Target, a NUDIX domain-containing protein from Anaerolineae: MTAVLDKVTAFITRQQRGHTELLLLRHPFAGNQIPAGTVEPGEALETAVLREATEETGLTQLSPPIRLGQHEETLPPKQRVILTTAPVYARPDTSSFHWATLRRGITVAAQRQADGFTQVEYIEHDQLPDPHFITYRILGWVPDETVTAVRRRTFFHLTCTHPTPASWQTTSDNHTFTLFWAALDDLPPIIPPQNKWLQFLSET

Starting design, a 78-residue minibinder: MDEKSAEYRKGDLTIRLKRIQKGDKIKVTLSINRNGDFLIEFIITAPASISKREIASRFRKPVKKHLGLDIDLEPLLQ

Modelled complex:
């Protein structure tokens, strides 16, 4: 049985003067996004989507989530996602030196396999104020069971019926996101592949 | 294009610095191996006017964070 990393996506809507609006996040670097996150071990999907929605938007009073659908995908051949937070080993052997930990939910490039281990490469791009960037690259071995090539995303509809500002800010993962409502029939550009997730909402 | 490199050994660690300057930009790569095994690298891209002290300062915190090492890299930057 192939283990799966579960993800959730929250389509949060409201009614405003006869119009349906969708809540989006503006990432300072990546663009417009839909609230989403990784399901924790042992966490029910509905619990996860409410937790992620609240964390990313600051909204604490949302309707019970309604499941719209689910999509399971096999990642590209040289991609894996960390299923279980794992130490990184210098060789494919648990007795070898380890210096880093890769957290559940991050995507890594798979290089080689040996002795029950996968050699993974993780590159983090840090964006600092000009004049410089710091990028770091980790290459090492993790046990095969700590990675998977299969990711599953479950899509939910949530409703916000209490008043909100037209836009506001939250901080998550050391970034400030701007939350804003967009007319569902006139959405701004949403970053790929999230723009394709909207198919699950339109079929409701 | 100007390229400089240096290598420093501390115990079983091999620390390599590679500095490439193209015009008014500089790229500095810090690579760390242990007993021949690659562990991690850090890369800074900055204006060529950046000082050696500033480069060393920028590497100091991430090196300490990921490897637990507090190394003054300025002498290695030549």

The site comprises the target's strand from Ile134 to Leu139 and its loop residues Ala90, Arg91, Phe97, Trp99, His132 and Phe133. The binder's fourth strand pairs with the target's strand through backbone hydrogen bonds, while its helix rests against Tyr136 and Trp99. Below, residues numbered up to 78 are the binder's, and higher numbers are the target's. Every structure and outcome is computed, with no experiment to confirm it. Each design is compared with the baseline, the best design up to that point.

The first design combines Arg34→His and Phe42→Ile. Verdict: a predicted gain. On the third strand, His34 keeps the arginine's contact with the target's Phe97. On the pairing strand, position 42 trades Tyr136 for Ile134, while the helix's Pro62 takes up Tyr136 and Leu39 gains a backbone hydrogen bond to Leu139. Isoleucine favors strands and may let the pair sit more snugly, though neither mutation is tested alone. Both enter the baseline.

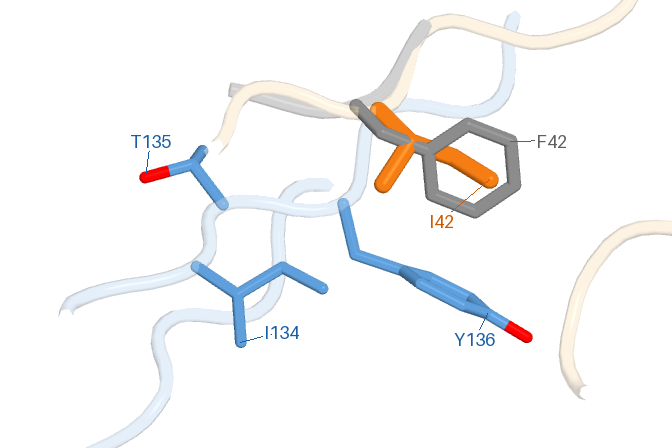
Phe42→Ile beside target Ile134, Thr135 and Tyr136, with the old side chain gray, the new one orange and target residues blue. These views use one predicted model apiece and draw its polar contacts as dashes; some don't hold up in repeat predictions, and the text doesn't count them.

Per the model, Asp2→Thr with Phe38→Leu probably lowers affinity. Position 2 has no lasting target contact either way. On the pairing strand, Phe38 lies against the target's Arg137 and Leu139, which leucine only grazes, and the neighboring Leu39 loses its backbone bond. The missing ring is the likelier cause, and the baseline stays.

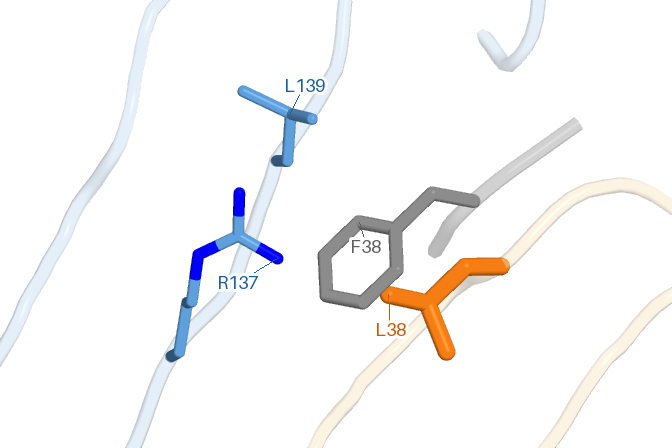
Phe38→Leu beside target Arg137 and Leu139.

My read on Leu39→Ile, Thr45→Asn and His66→Lys together is a predicted loss in affinity. Ile39 still meets Phe97 and Trp99, but positions 39 and 45 lose their backbone bonds to Leu139 and Phe133, loosening both ends of the pairing. On the helix, Lys66 finds a salt bridge with the target's Glu124 but gives up the histidine's hydrogen bond to Tyr136 and contact with Ile138. The blame cannot be apportioned from this design.

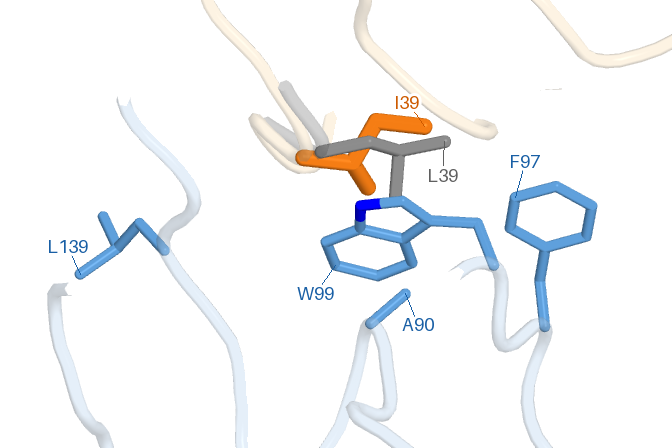
Leu39→Ile among target Ala90, Phe97, Trp99 and Leu139.

Next come His34→Val and Arg58→Leu. Verdict: a predicted loss. The short valine hardly reaches Phe97. On the helix, Leu58 touches the target's Leu128 and His132 but cannot make the arginine's hydrogen bond to His132. Phe38 also slips off Arg137, and Leu39 loses its backbone bond. Either mutation could be responsible.

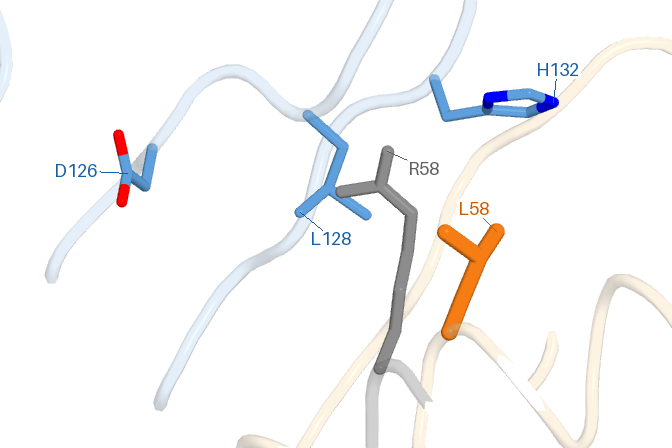
Arg58→Leu near target Asp126, Leu128 and His132.

Phe38→Leu with Leu39→Phe probably lowers affinity sharply, according to the model. The binder can no longer be placed reliably, so there are no new contacts to read. Phe38→Leu appeared earlier in a milder loss, which suggests that a ring at 39 is too bulky for the leucine's place against Phe97 and Trp99.

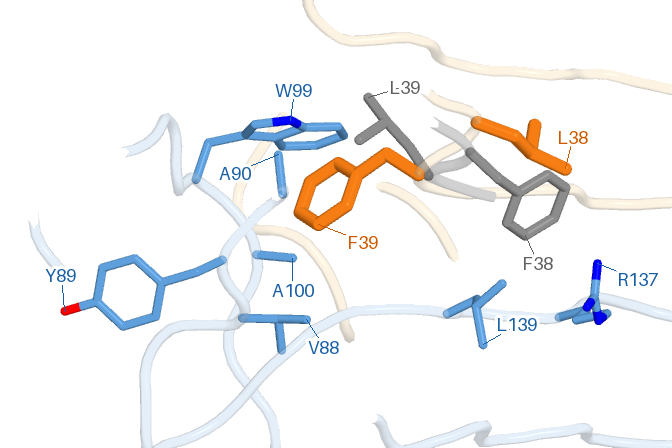
Leu39→Phe and Phe38→Leu near target Ala90, Trp99, Arg137 and Leu139.

I read His34→Lys, Leu39→Trp and His66→Tyr as a large predicted loss in affinity. These positions normally meet Phe97, Trp99, Tyr136 and Ile138, and with all of them changed the binding arrangement is uncertain. Crowding at 39 is again plausible, although the other mutations may contribute.

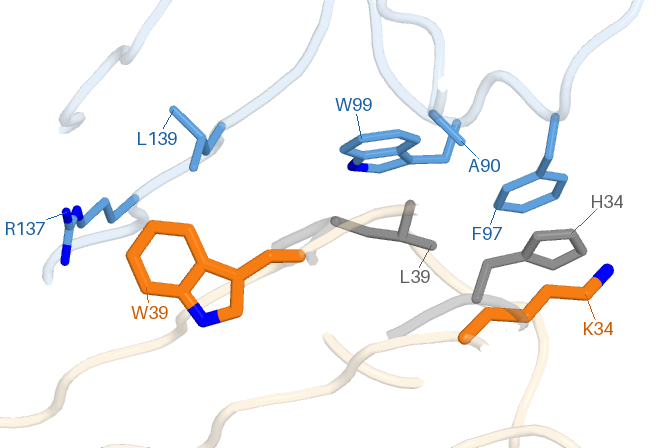
Leu39→Trp and His34→Lys near target Ala90, Phe97, Trp99, Arg137 and Leu139.

The following design makes Lys27→Glu. Verdict: predicted neutral. Neither side chain at this third-strand position keeps contact with the target, which probably explains why reversing the charge matters so little. The binder's Leu13 picks up Phe97 to no evident benefit, and the baseline keeps its lysine.

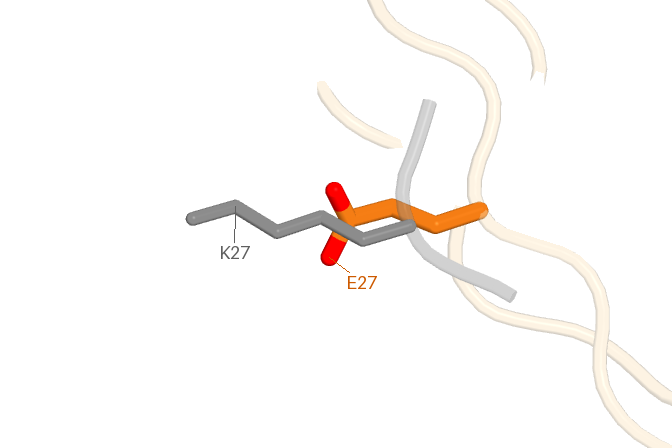
Lys27→Glu, with no target residue close enough to be drawn.

Per the model, Leu67→Phe probably boosts affinity. From the helix, leucine reaches only the target's Trp99, whereas phenylalanine meets Phe97 as well. The broader ring plausibly covers more of this aromatic patch and shields it from water. Phe67 joins the baseline.

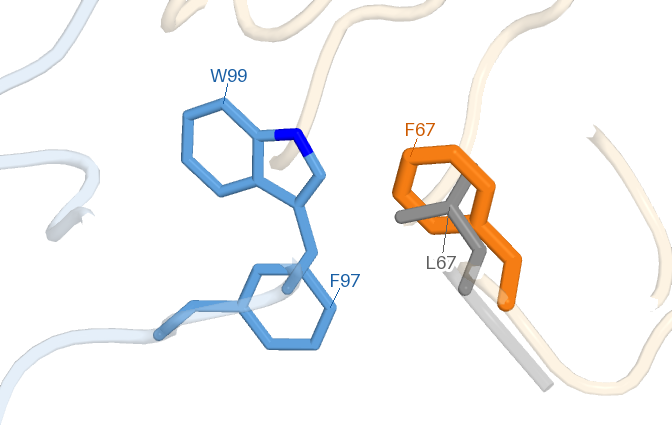
Leu67→Phe beside target Phe97 and Trp99.

My read on Phe38→Tyr is that predicted affinity falls. Tyrosine keeps the contact with Leu139, but hydrogen-bonds to Arg137 where phenylalanine lay against it. Farther along the strand, Ile42 and Ile44 both lose the target's Ile134. The new polar bond apparently does not repay the lost nonpolar contact.

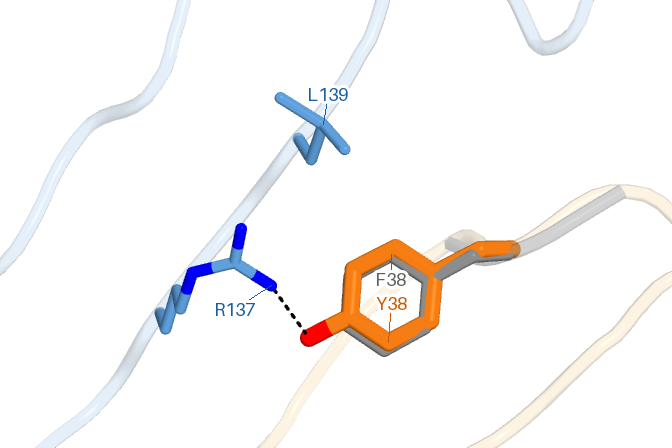
Phe38→Tyr beside target Arg137 and Leu139.

Next is Glu41→Asp, in the middle of the pairing strand. Verdict: predicted neutral. The shorter acid keeps both the backbone bond and the salt bridge with the target's Arg137, so either length seems to serve. Asp37 replaces Leu39 against Ala90, and Ile42 and Ile44 lose Ile134, with little net effect. The baseline retains Glu41.

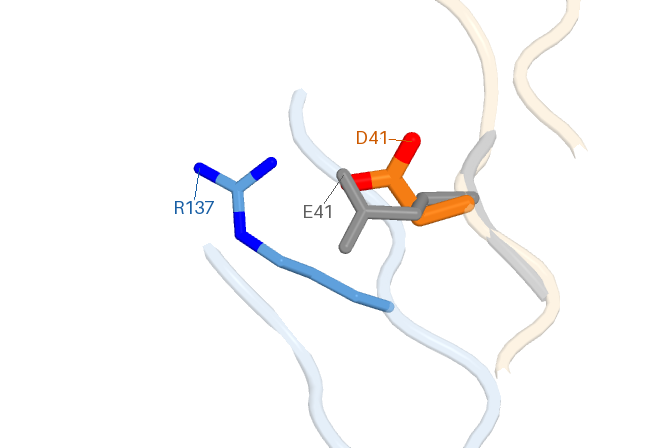
Glu41→Asp beside target Arg137.

The model suggests that Ile43→His lowers affinity. Histidine preserves the backbone bond to the target's Thr135 and adds side-chain contact with it, but Ile42 loses Ile134 and Phe67 loses Phe97. Isoleucine's stronger preference for a strand may help hold the binder in position.

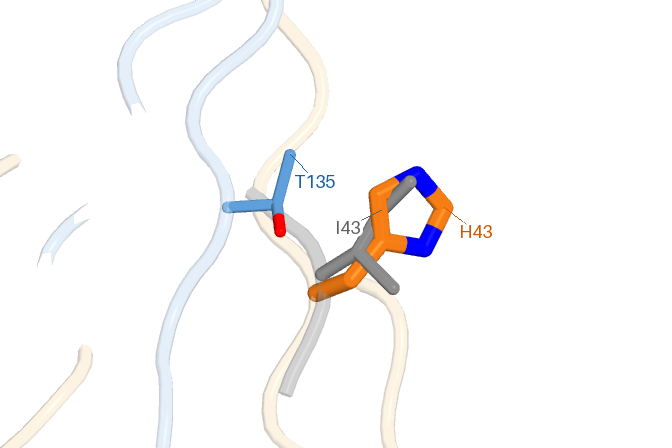
Ile43→His beside target Thr135.

I read Arg58→His as a predicted gain in affinity. In this baseline the arginine merely brushes the target's Ile134, while histidine settles against Leu128. A compact ring may suit this spot beside the target's loop better than a long, flexible, charged chain. His58 is carried forward.

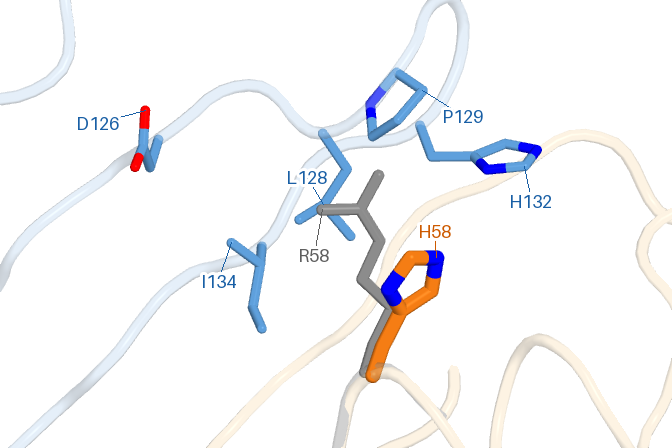
Arg58→His near target Leu128, Pro129, His132 and Ile134.

Leu39→Ile now comes alone. Verdict: a large predicted loss. Isoleucine keeps Phe97 and Trp99 but loses Ala90 and the backbone bond to Leu139. His66 also loses its contact with Trp99 and its hydrogen bond to that residue's backbone. The two side chains are the same size, so shape seems decisive: branching next to the backbone may prevent this end of the strand from seating.

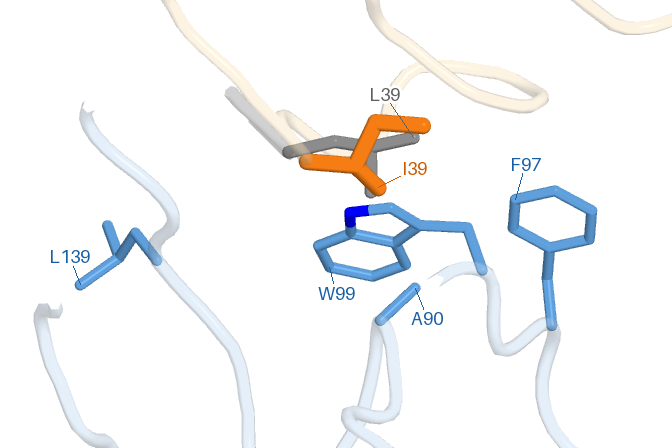
Leu39→Ile among target Ala90, Phe97, Trp99 and Leu139.

Per the model, Pro62→Ala probably lowers affinity. Alanine still touches the target's Tyr136, but farther along the helix His66 comes away from Trp99 and Phe67 from Phe97. Proline may shape the helix so that those side chains reach the aromatic patch.

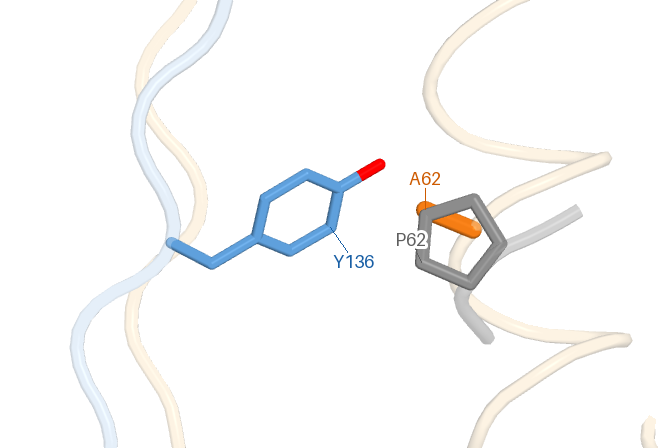
Pro62→Ala beside target Tyr136.

My read on Glu41→Asn is a steep drop in predicted affinity. The backbone bond to Arg137 survives, but the neutral amide cannot form the salt bridge, and His66 loses its hold on Trp99. Aspartate is about the same size and was tolerated, which points to the negative charge as what matters.

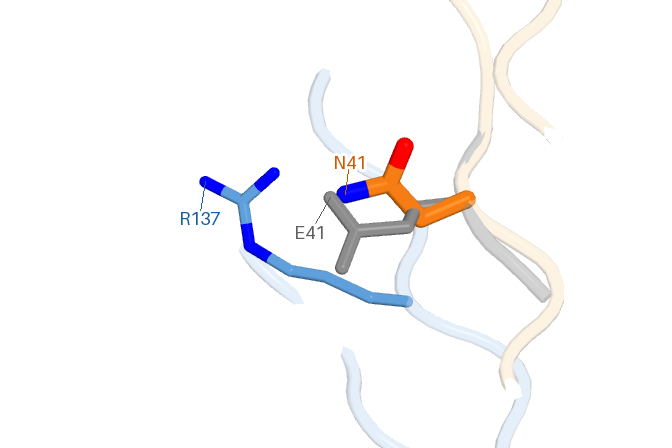
Glu41→Asn beside target Arg137.

The next design combines Phe38→Trp, Glu54→Gln and Phe67→Ser. Verdict: a large predicted loss. Trp38 adds Ile138 to the contacts with Arg137 and Leu139, and Gln54 gives up only a faint contact with His132. The small, polar Ser67 leaves Phe97 and scarcely reaches Trp99. Ile42 also loses Ile134, His58 shifts from Leu128 to His132, and His66 loses its hydrogen bond to Trp99. Uncovering the aromatic patch is a likely cause, given the earlier gain from Phe67, but it is not isolated here.

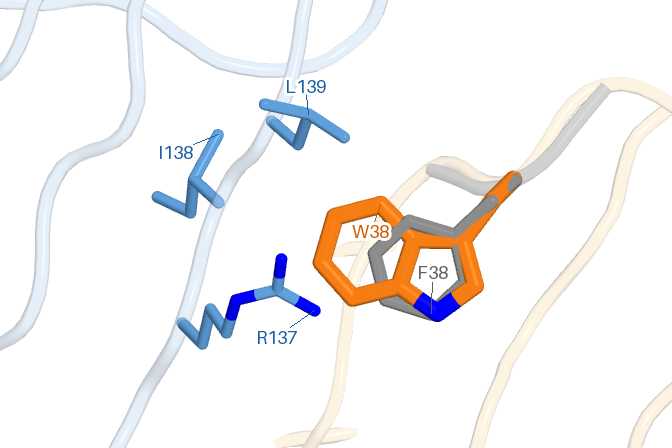
Phe38→Trp beside target Arg137, Ile138 and Leu139.

According to the model, Tyr8→Phe, Glu41→Asp and Thr45→Asn together probably boost affinity. Position 8 stays clear of the target, Asp41 keeps both links to Arg137, and Asn45 keeps the backbone bond to Phe133. The difference lies around the target's loop: Ile44, Ala46 and Ile50 now gather against Phe133, while contacts with Pro131 and His132 go. Burying that ring may explain the gain. No single mutation can take the credit, since Asp41 alone was neutral and Asn45 earlier belonged to a losing combination. All three enter the baseline.

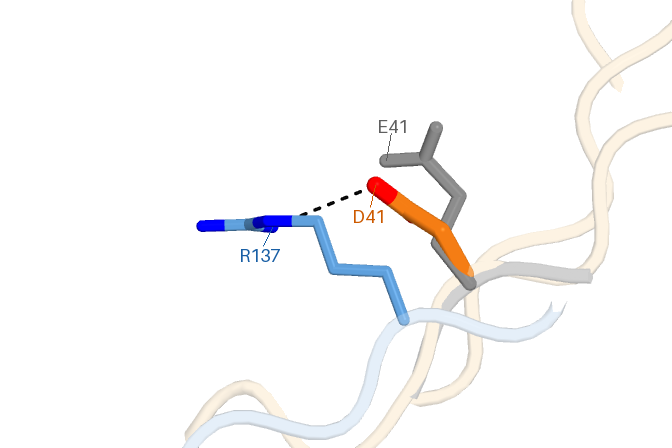
Glu41→Asp beside target Arg137.

I read His58→Arg as a large predicted loss in affinity. His58 now lies against the target's Phe133. Arginine turns instead to His132 and a salt bridge with Asp130, while Ile44 loses Phe133 and both Ile42 and Ile44 lose Ile134. An exposed salt bridge seems a poor exchange for that nonpolar cluster, and the baseline keeps histidine.

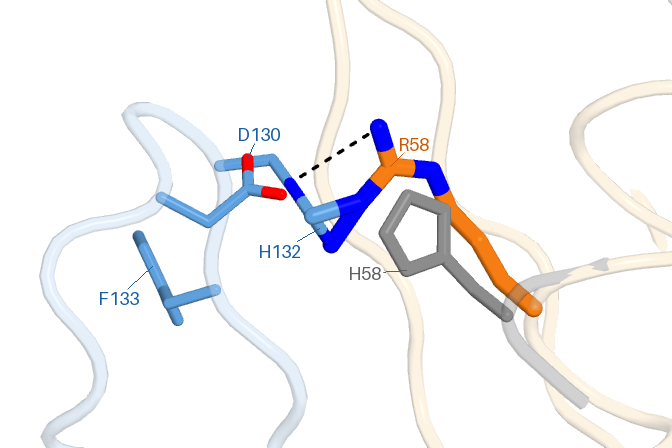
His58→Arg near target Asp130, His132 and Phe133.

The best design overall carries Tyr8→Phe, Arg34→His, Glu41→Asp, Phe42→Ile, Thr45→Asn, Arg58→His and Leu67→Phe. It is predicted to bind far better than the starting design, and its interface is modelled with confidence.

Final sequence: MDEKSAEFRKGDLTIRLKRIQKGDKIKVTLSINHNGDFLIDIIINAPASISKREIASHFRKPVKKHFGLDIDLEPLLQ

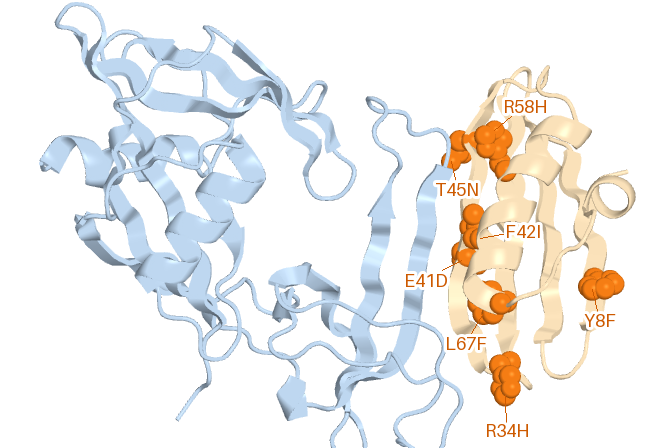
The final complex, with the target pale blue, the binder pale orange and side chains that differ from the start as orange spheres.

The predictions favor a binder strand paired along the whole site, with backbone bonds from positions 39, 41, 43 and 45 to the target's Leu139, Arg137, Thr135 and Phe133. On that strand they favor phenylalanine at 38 against Arg137 and Leu139, leucine at 39 against Ala90, Phe97 and Trp99, an acid of either length at 41 for Arg137, and isoleucine at 43. The best design also keeps Asp37 paired with Arg91, Ile40 against Trp99 and Ile138, and Ile44, Ala46 and Ile50 around Phe133, though none of these is varied. His34 at Phe97 and Ile42 at Ile134 and Tyr136 are supported only as a pair.

On the helix, the predictions favor histidine at 58 beside Phe133, proline at 62 against Tyr136 and phenylalanine at 67 against Trp99, with His66 alongside. They disfavor isoleucine at 39, a neutral amide at 41, tyrosine at 38 and arginine at 58. On evidence from combined mutations only, they also disfavor aromatic rings at 39, leucine at 38 and serine at 67. Across these designs, a new hydrogen bond or salt bridge is not predicted to pay when it comes at the cost of strand pairing or nonpolar contact.